# Tuning a minibinder against the PUA domain of glutamate 5-kinase 2

The target is the PUA domain of Bacillus subtilis glutamate 5-kinase 2.

Target sequence: EGEMILSDDCSRKITNGQSSLYLDGVQKIKGKFKSGSVVRLMDSKGTEIGLGIVNYSSVQLQEPEKKKELTNRALID

Starting binder: SRLVLRQVQRFMREAAAGAPLPIFVMPTESAMESALSEADLEELIREAERLIREVPGLSPENRRALEAQRDILLRVLERVRRRQ

Every structure and outcome here is a computed prediction, untested by experiment.

## Candidate 1

Problem: Would we regret ordering the binder with L3→F + F11→S + I23→P + T28→G?

Solution: Probably; predicted binding is far worse, so the start remains the running best. In the binder's first helix, F3 misses target N16 and S11 abandons target I53. In its strand, P23 loses target M4, while loop residue G28 only grazes the target. Lost packing probably adds up, and proline lacks the backbone NH used in strand pairing.

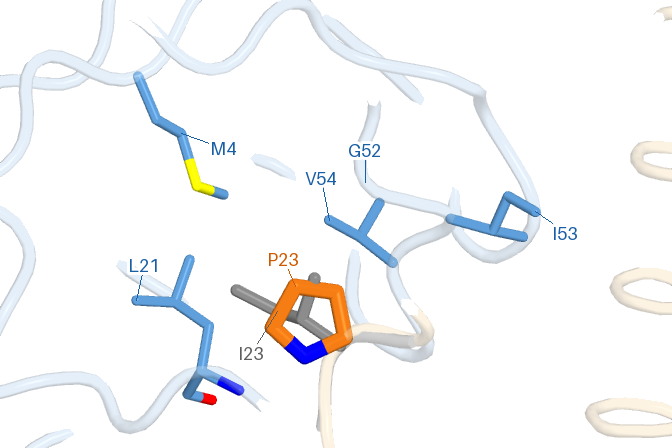
I23→P near target M4, L21 and V54, with the old side chain gray, the new one orange and target residues blue. Each close-up shows one of several predicted models, with close polar atoms joined by dashes; the description keeps to bonds found in a majority of the models.

## Candidate 2

Problem: Should the binder bind better or worse after V25→I + R64→F?

Solution: Worse, the prediction says. Strand residue V25 packs against target I14, S19, S20 and L41 and makes a backbone hydrogen bond to S19. Isoleucine keeps only L41, suggesting a site too tight for another carbon. Binder position 64, in helix 4, is peripheral before and after.

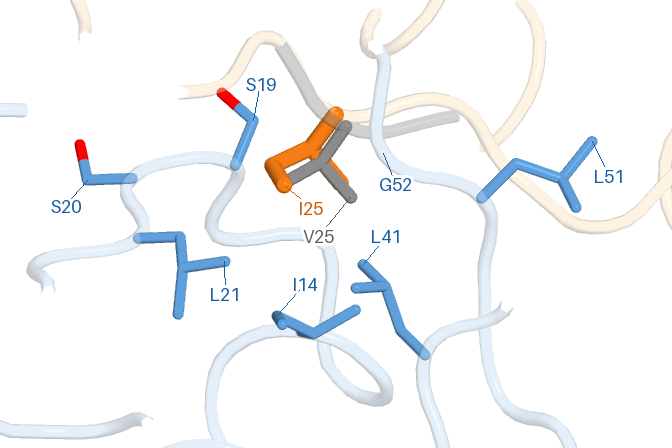
V25→I among target I14, S19, S20 and L41.

## Candidate 3

Problem: Up, down or flat: predicted binding after F24→Y + T28→S?

Solution: Flat, so neither swap is kept. Binder Y24 preserves the backbone pairing with target I53. The smaller S28 holds target E48 but releases I49 and G50, apparently at little cost.

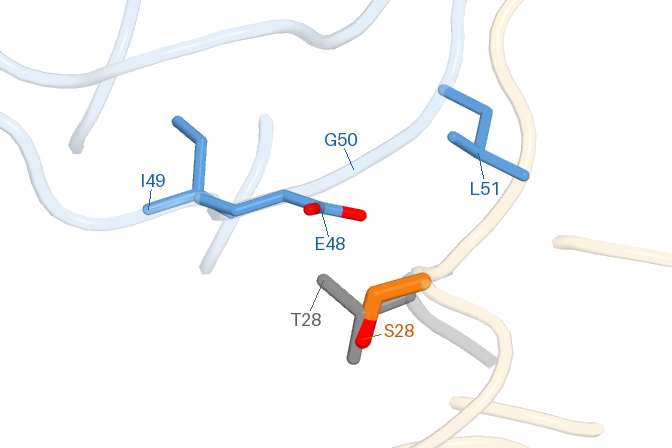
T28→S beside target E48, I49 and G50.

## Candidate 4

Problem: Weaker or stronger: the binder with P20→L + F24→L + R46→K + N62→R?

Solution: Predicted to be far weaker. Binder L24 still pairs with target I53, loop residue L20 gains packing on target R73, and helical K46 and R62 make no steady contact. Binder L3 slips off target N16, but the contacts do not explain so large a drop.

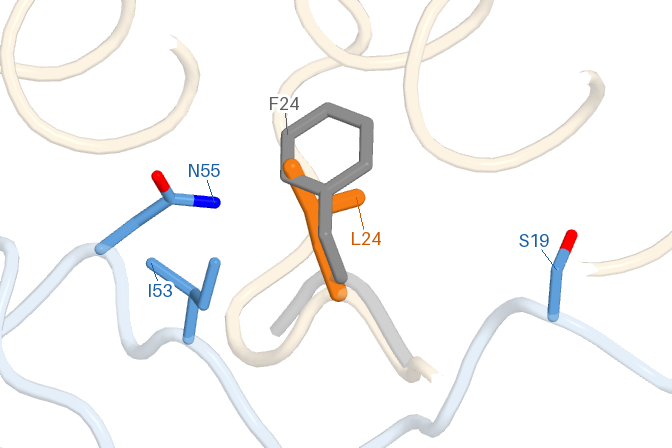
F24→L near target S19, I53 and N55.

## Candidate 5

Problem: Is M26→Q + Q69→L an order we would regret?

Solution: Probably; modelled binding falls sharply. Strand residue Q26 keeps its backbone bond to target L51 and now lies against target I53, which L69 in helix 4 only brushes. A polar amide may suit that greasy surface poorly. Binder E14 also loses its hydrogen bond to target S19.

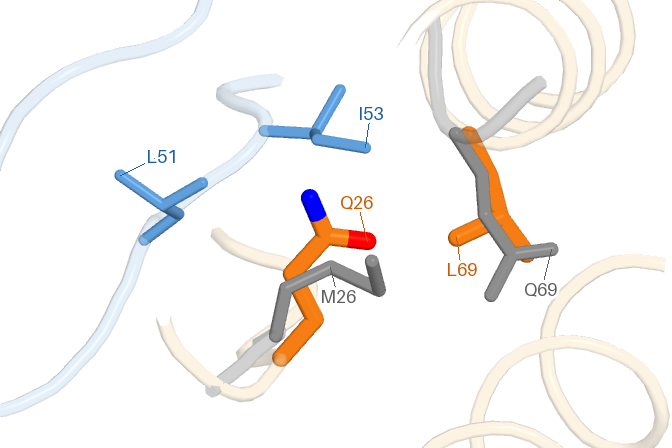
M26→Q + Q69→L beside target L51 and I53.

## Candidate 6

Problem: Would the binder be expected to bind better or worse after T28→S + E61→P?

Solution: Neither; it should be similar, and the running best stands. Binder S28 again keeps only target E48, while position 61 in helix 4 skims target N55 either way. Threonine's methyl group looks dispensable.

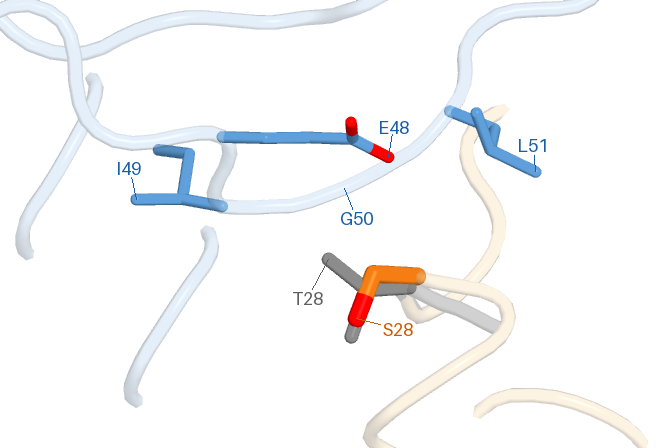
T28→S near target E48, I49, G50 and L51.

## Candidate 7

Problem: Up, down or flat: computed binding after Q7→A + I45→V?

Solution: Flat, and neither is adopted. Shortening Q7 in helix 1 loosens its packing on target G17, and binder L3 leaves target N16. Position 45, in helix 3, has no steady contact. These helix 1 contacts seem to matter little at this stage.

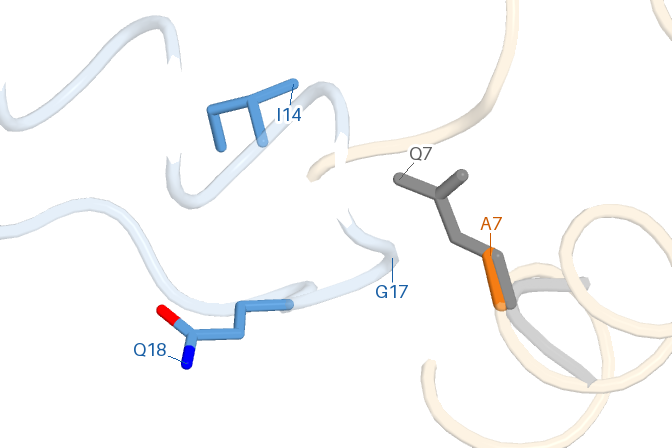
Q7→A near target I14, G17 and Q18.

## Candidate 8

Problem: Weaker or stronger: the binder with L3→A + R10→N?

Solution: Stronger, by prediction, making this the running best. Both helix 1 side chains shrink, giving up packing on target N16 and G17 and a hydrogen bond to target S19. Binder Q7, however, now packs on target Q18 and S19 and bonds to the Q18 backbone. Less bulk may let the helix settle against this loop.

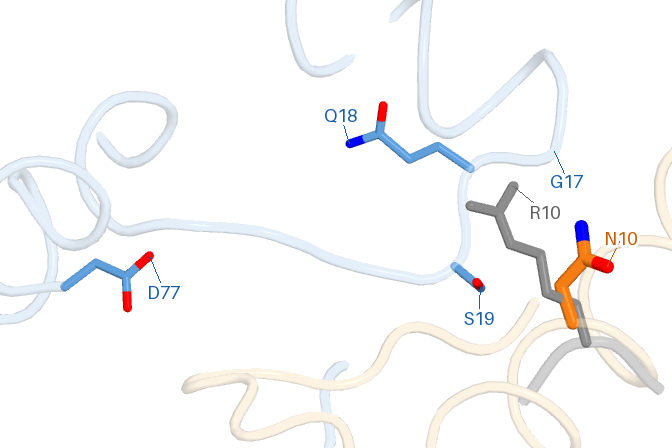
R10→N near target G17, Q18 and S19.

## Candidate 9

Problem: Would we regret ordering N10→K + E14→Q + L21→A + I23→E?

Solution: Probably; predicted binding is far worse, with no reliable bound arrangement. In the running best, binder E14 bonds to target S19, loop residue L21 packs on target S20 and Y22, and I23 nestles among target M4, L21, G52 and V54. Putting a charge in that hydrophobic site is the likeliest problem, though it is not tested alone.

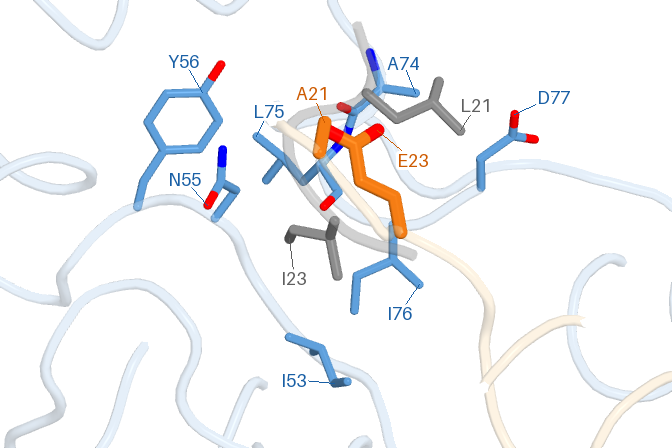
I23→E + L21→A, shown with target I53, N55 and Y56.

## Candidate 10

Problem: Should the binder bind better or worse after N10→D + P22→V?

Solution: Worse, according to the prediction. Loop residue V22 keeps the backbone bond to target N55 and packing on target Y56 and L70, but loses target Y22. Proline's ring may both fit that tyrosine and stiffen the approach to the strand. Binder D10 stays marginal, though it adds a charge.

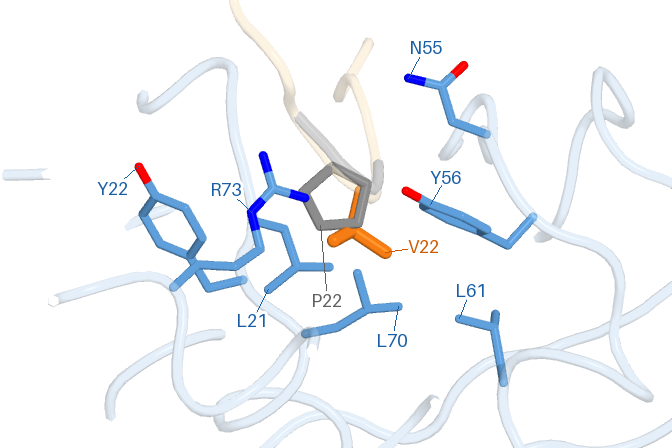
P22→V among target Y22, N55, Y56 and L70.

## Candidate 11

Problem: Up, down or flat: predicted binding after F11→M + F24→Q?

Solution: Far down. Binder Q24 maintains the strand pairing, but M11 leaves target I53 for S19, and binder Q7 loses its hydrogen bonds to the target I14 and Q18 backbones. The aromatic ring on I53 may be what holds helix 1 in place.

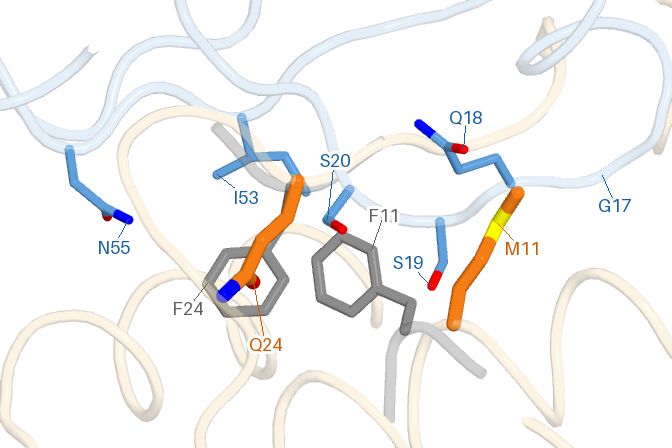
F11→M + F24→Q near target S19, I53 and N55.

## Candidate 12

Problem: Weaker or stronger: the binder with L21→D + V25→M + T28→H + A65→N?

Solution: Far weaker in the model, which cannot place the binder with confidence. Binder L21, V25 and T28 all provide packing in the running best, while A65 in helix 4 grazes target I53. Methionine may overfill the valine site, and aspartate is a poor partner for target Y22, but the blame cannot be divided.

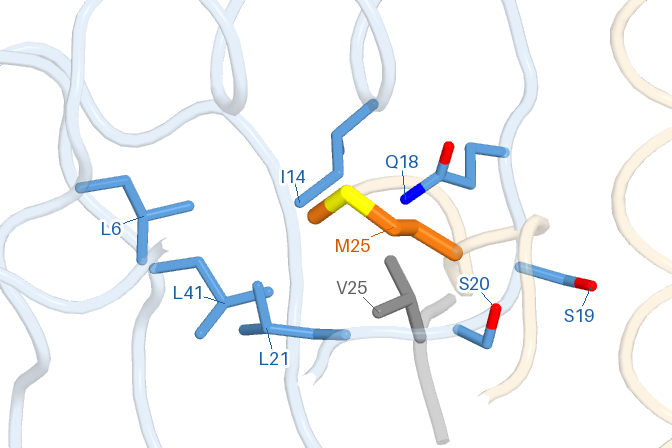
V25→M laid onto the earlier design's pose, near target I14, S19 and L41.

## Candidate 13

Problem: Is R6→F + A68→I an order we would regret?

Solution: Not really; predicted binding is about the same, so the running best stays. F6 in helix 1 only brushes the target. I68 in helix 4 keeps target I53 and adds G36, so there seems to be room here, with no evident reward for filling it.

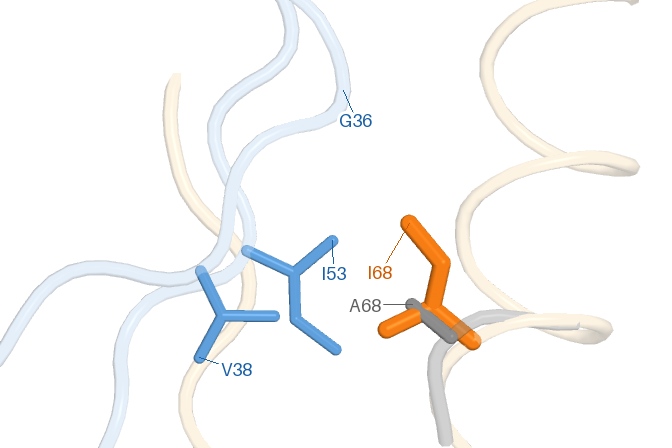
A68→I near target G36, V38 and I53.

## Candidate 14

Problem: Would the binder be expected to bind better or worse after L21→P + F24→Q?

Solution: Better, and it becomes the running best. Binder P21 retains leucine's contacts with target S20, Y22 and N55 and may stiffen the loop. Q24 adds a hydrogen bond to target N55, amide to amide. Binder N10 also bonds to the target G17 backbone, and binder E61 packs on N55. Since F24→Q is tolerated here, F11→M looks the likelier cause of candidate 11's drop.

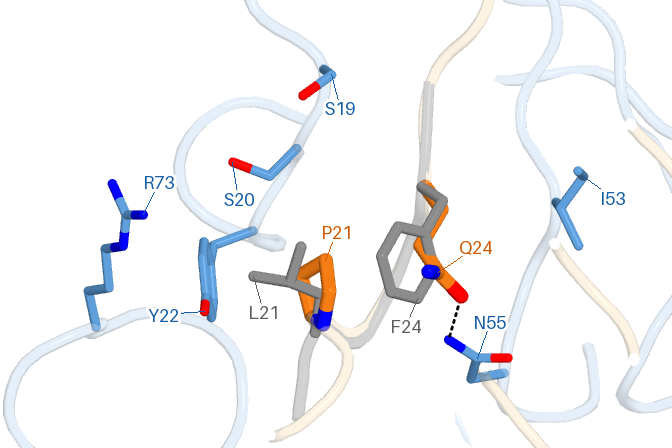
L21→P + F24→Q beside target S20, Y22, I53 and N55.

## Candidate 15

Problem: Up, down or flat: computed binding after N10→Q + E29→D + E38→D + A68→V?

Solution: Up, and all four are carried into the running best. The longer binder Q10 trades the bond to target G17 for packing on target S19, and V68 keeps target I53. D29 in helix 2 only skims target L51, and D38 in helix 3 makes no steady contact. Closer packing may help, but no single swap can be credited.

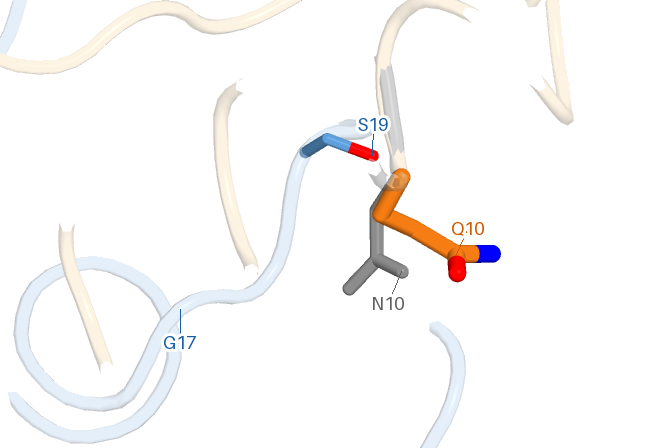
N10→Q beside target G17 and S19.

## Candidate 16

Problem: Weaker or stronger: the binder with V25→A + R64→Y?

Solution: Predicted to be far weaker. Binder A25 keeps its backbone bond but no longer reaches target S20 or L41, probably leaving a gap. Binder R64 by now bonds to target S35 and N55, and tyrosine loses both bonds. Either loss could matter.

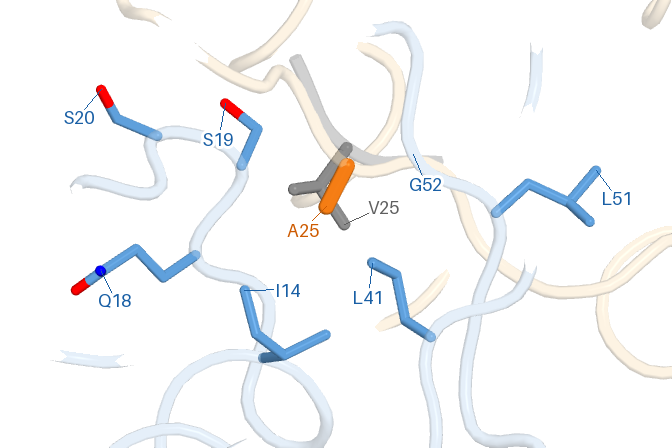
V25→A among target I14, S19, S20 and L41.

## Candidate 17

Problem: Would we regret ordering Q10→M + I23→F + Q24→M + D29→N?

Solution: Probably; predicted binding is far worse, and no dependable pose emerges. Phenylalanine may be too bulky for binder I23's place between target M4, L21 and V54, and methionine cannot reproduce binder Q24's side-chain bond to target N55. The separate effects remain unknown.

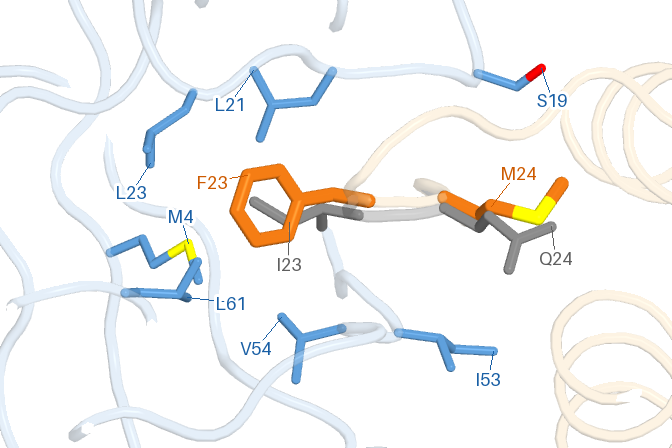
I23→F + Q24→M near target M4, L21, I53 and V54.

## What this target wants from a binder

The best design is candidate 15, with a confidently modelled interface and predicted binding far better than the start. It carries L3→A + R10→Q + L21→P + F24→Q + E29→D + E38→D + A68→V.

Final binder: SRAVLRQVQQFMREAAAGAPPPIQVMPTDSAMESALSDADLEELIREAERLIREVPGLSPENRRALEVQRDILLRVLERVRRRQ

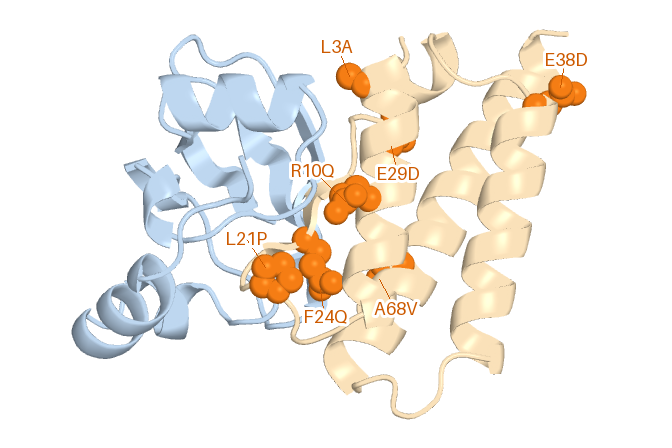
The final complex, with the target pale blue, the binder pale orange and side chains that differ from the start as orange spheres.

The predictions favor a binder whose residues 22 to 26 pair backbone to backbone with target N55, I53 and L51 on one side and L21 and S19 on the other. Two branched hydrophobic side chains anchor this stretch: binder I23 against target M4, L21 and V54, and binder V25 against target I14 and L41. Every candidate altering either fares worse, though always alongside other swaps.

Around that core, the predictions favor prolines at binder 21 and 22 against target Y22, and hydrogen-bonding Q24 and R64 beside target N55. Target I53 suits hydrophobic cover from binder F11 and V68. In helix 1, a small residue at 3 and glutamine at 10 accompany bonds from binder Q7 and E14 to the target's I14–S19 stretch. Binder position 28 tolerates serine, and 68 accepts several aliphatic sizes.

The changes to avoid, on these predictions, are charge, proline or extra bulk at binder 23, resizing V25, and removing the ring of F11 or P22.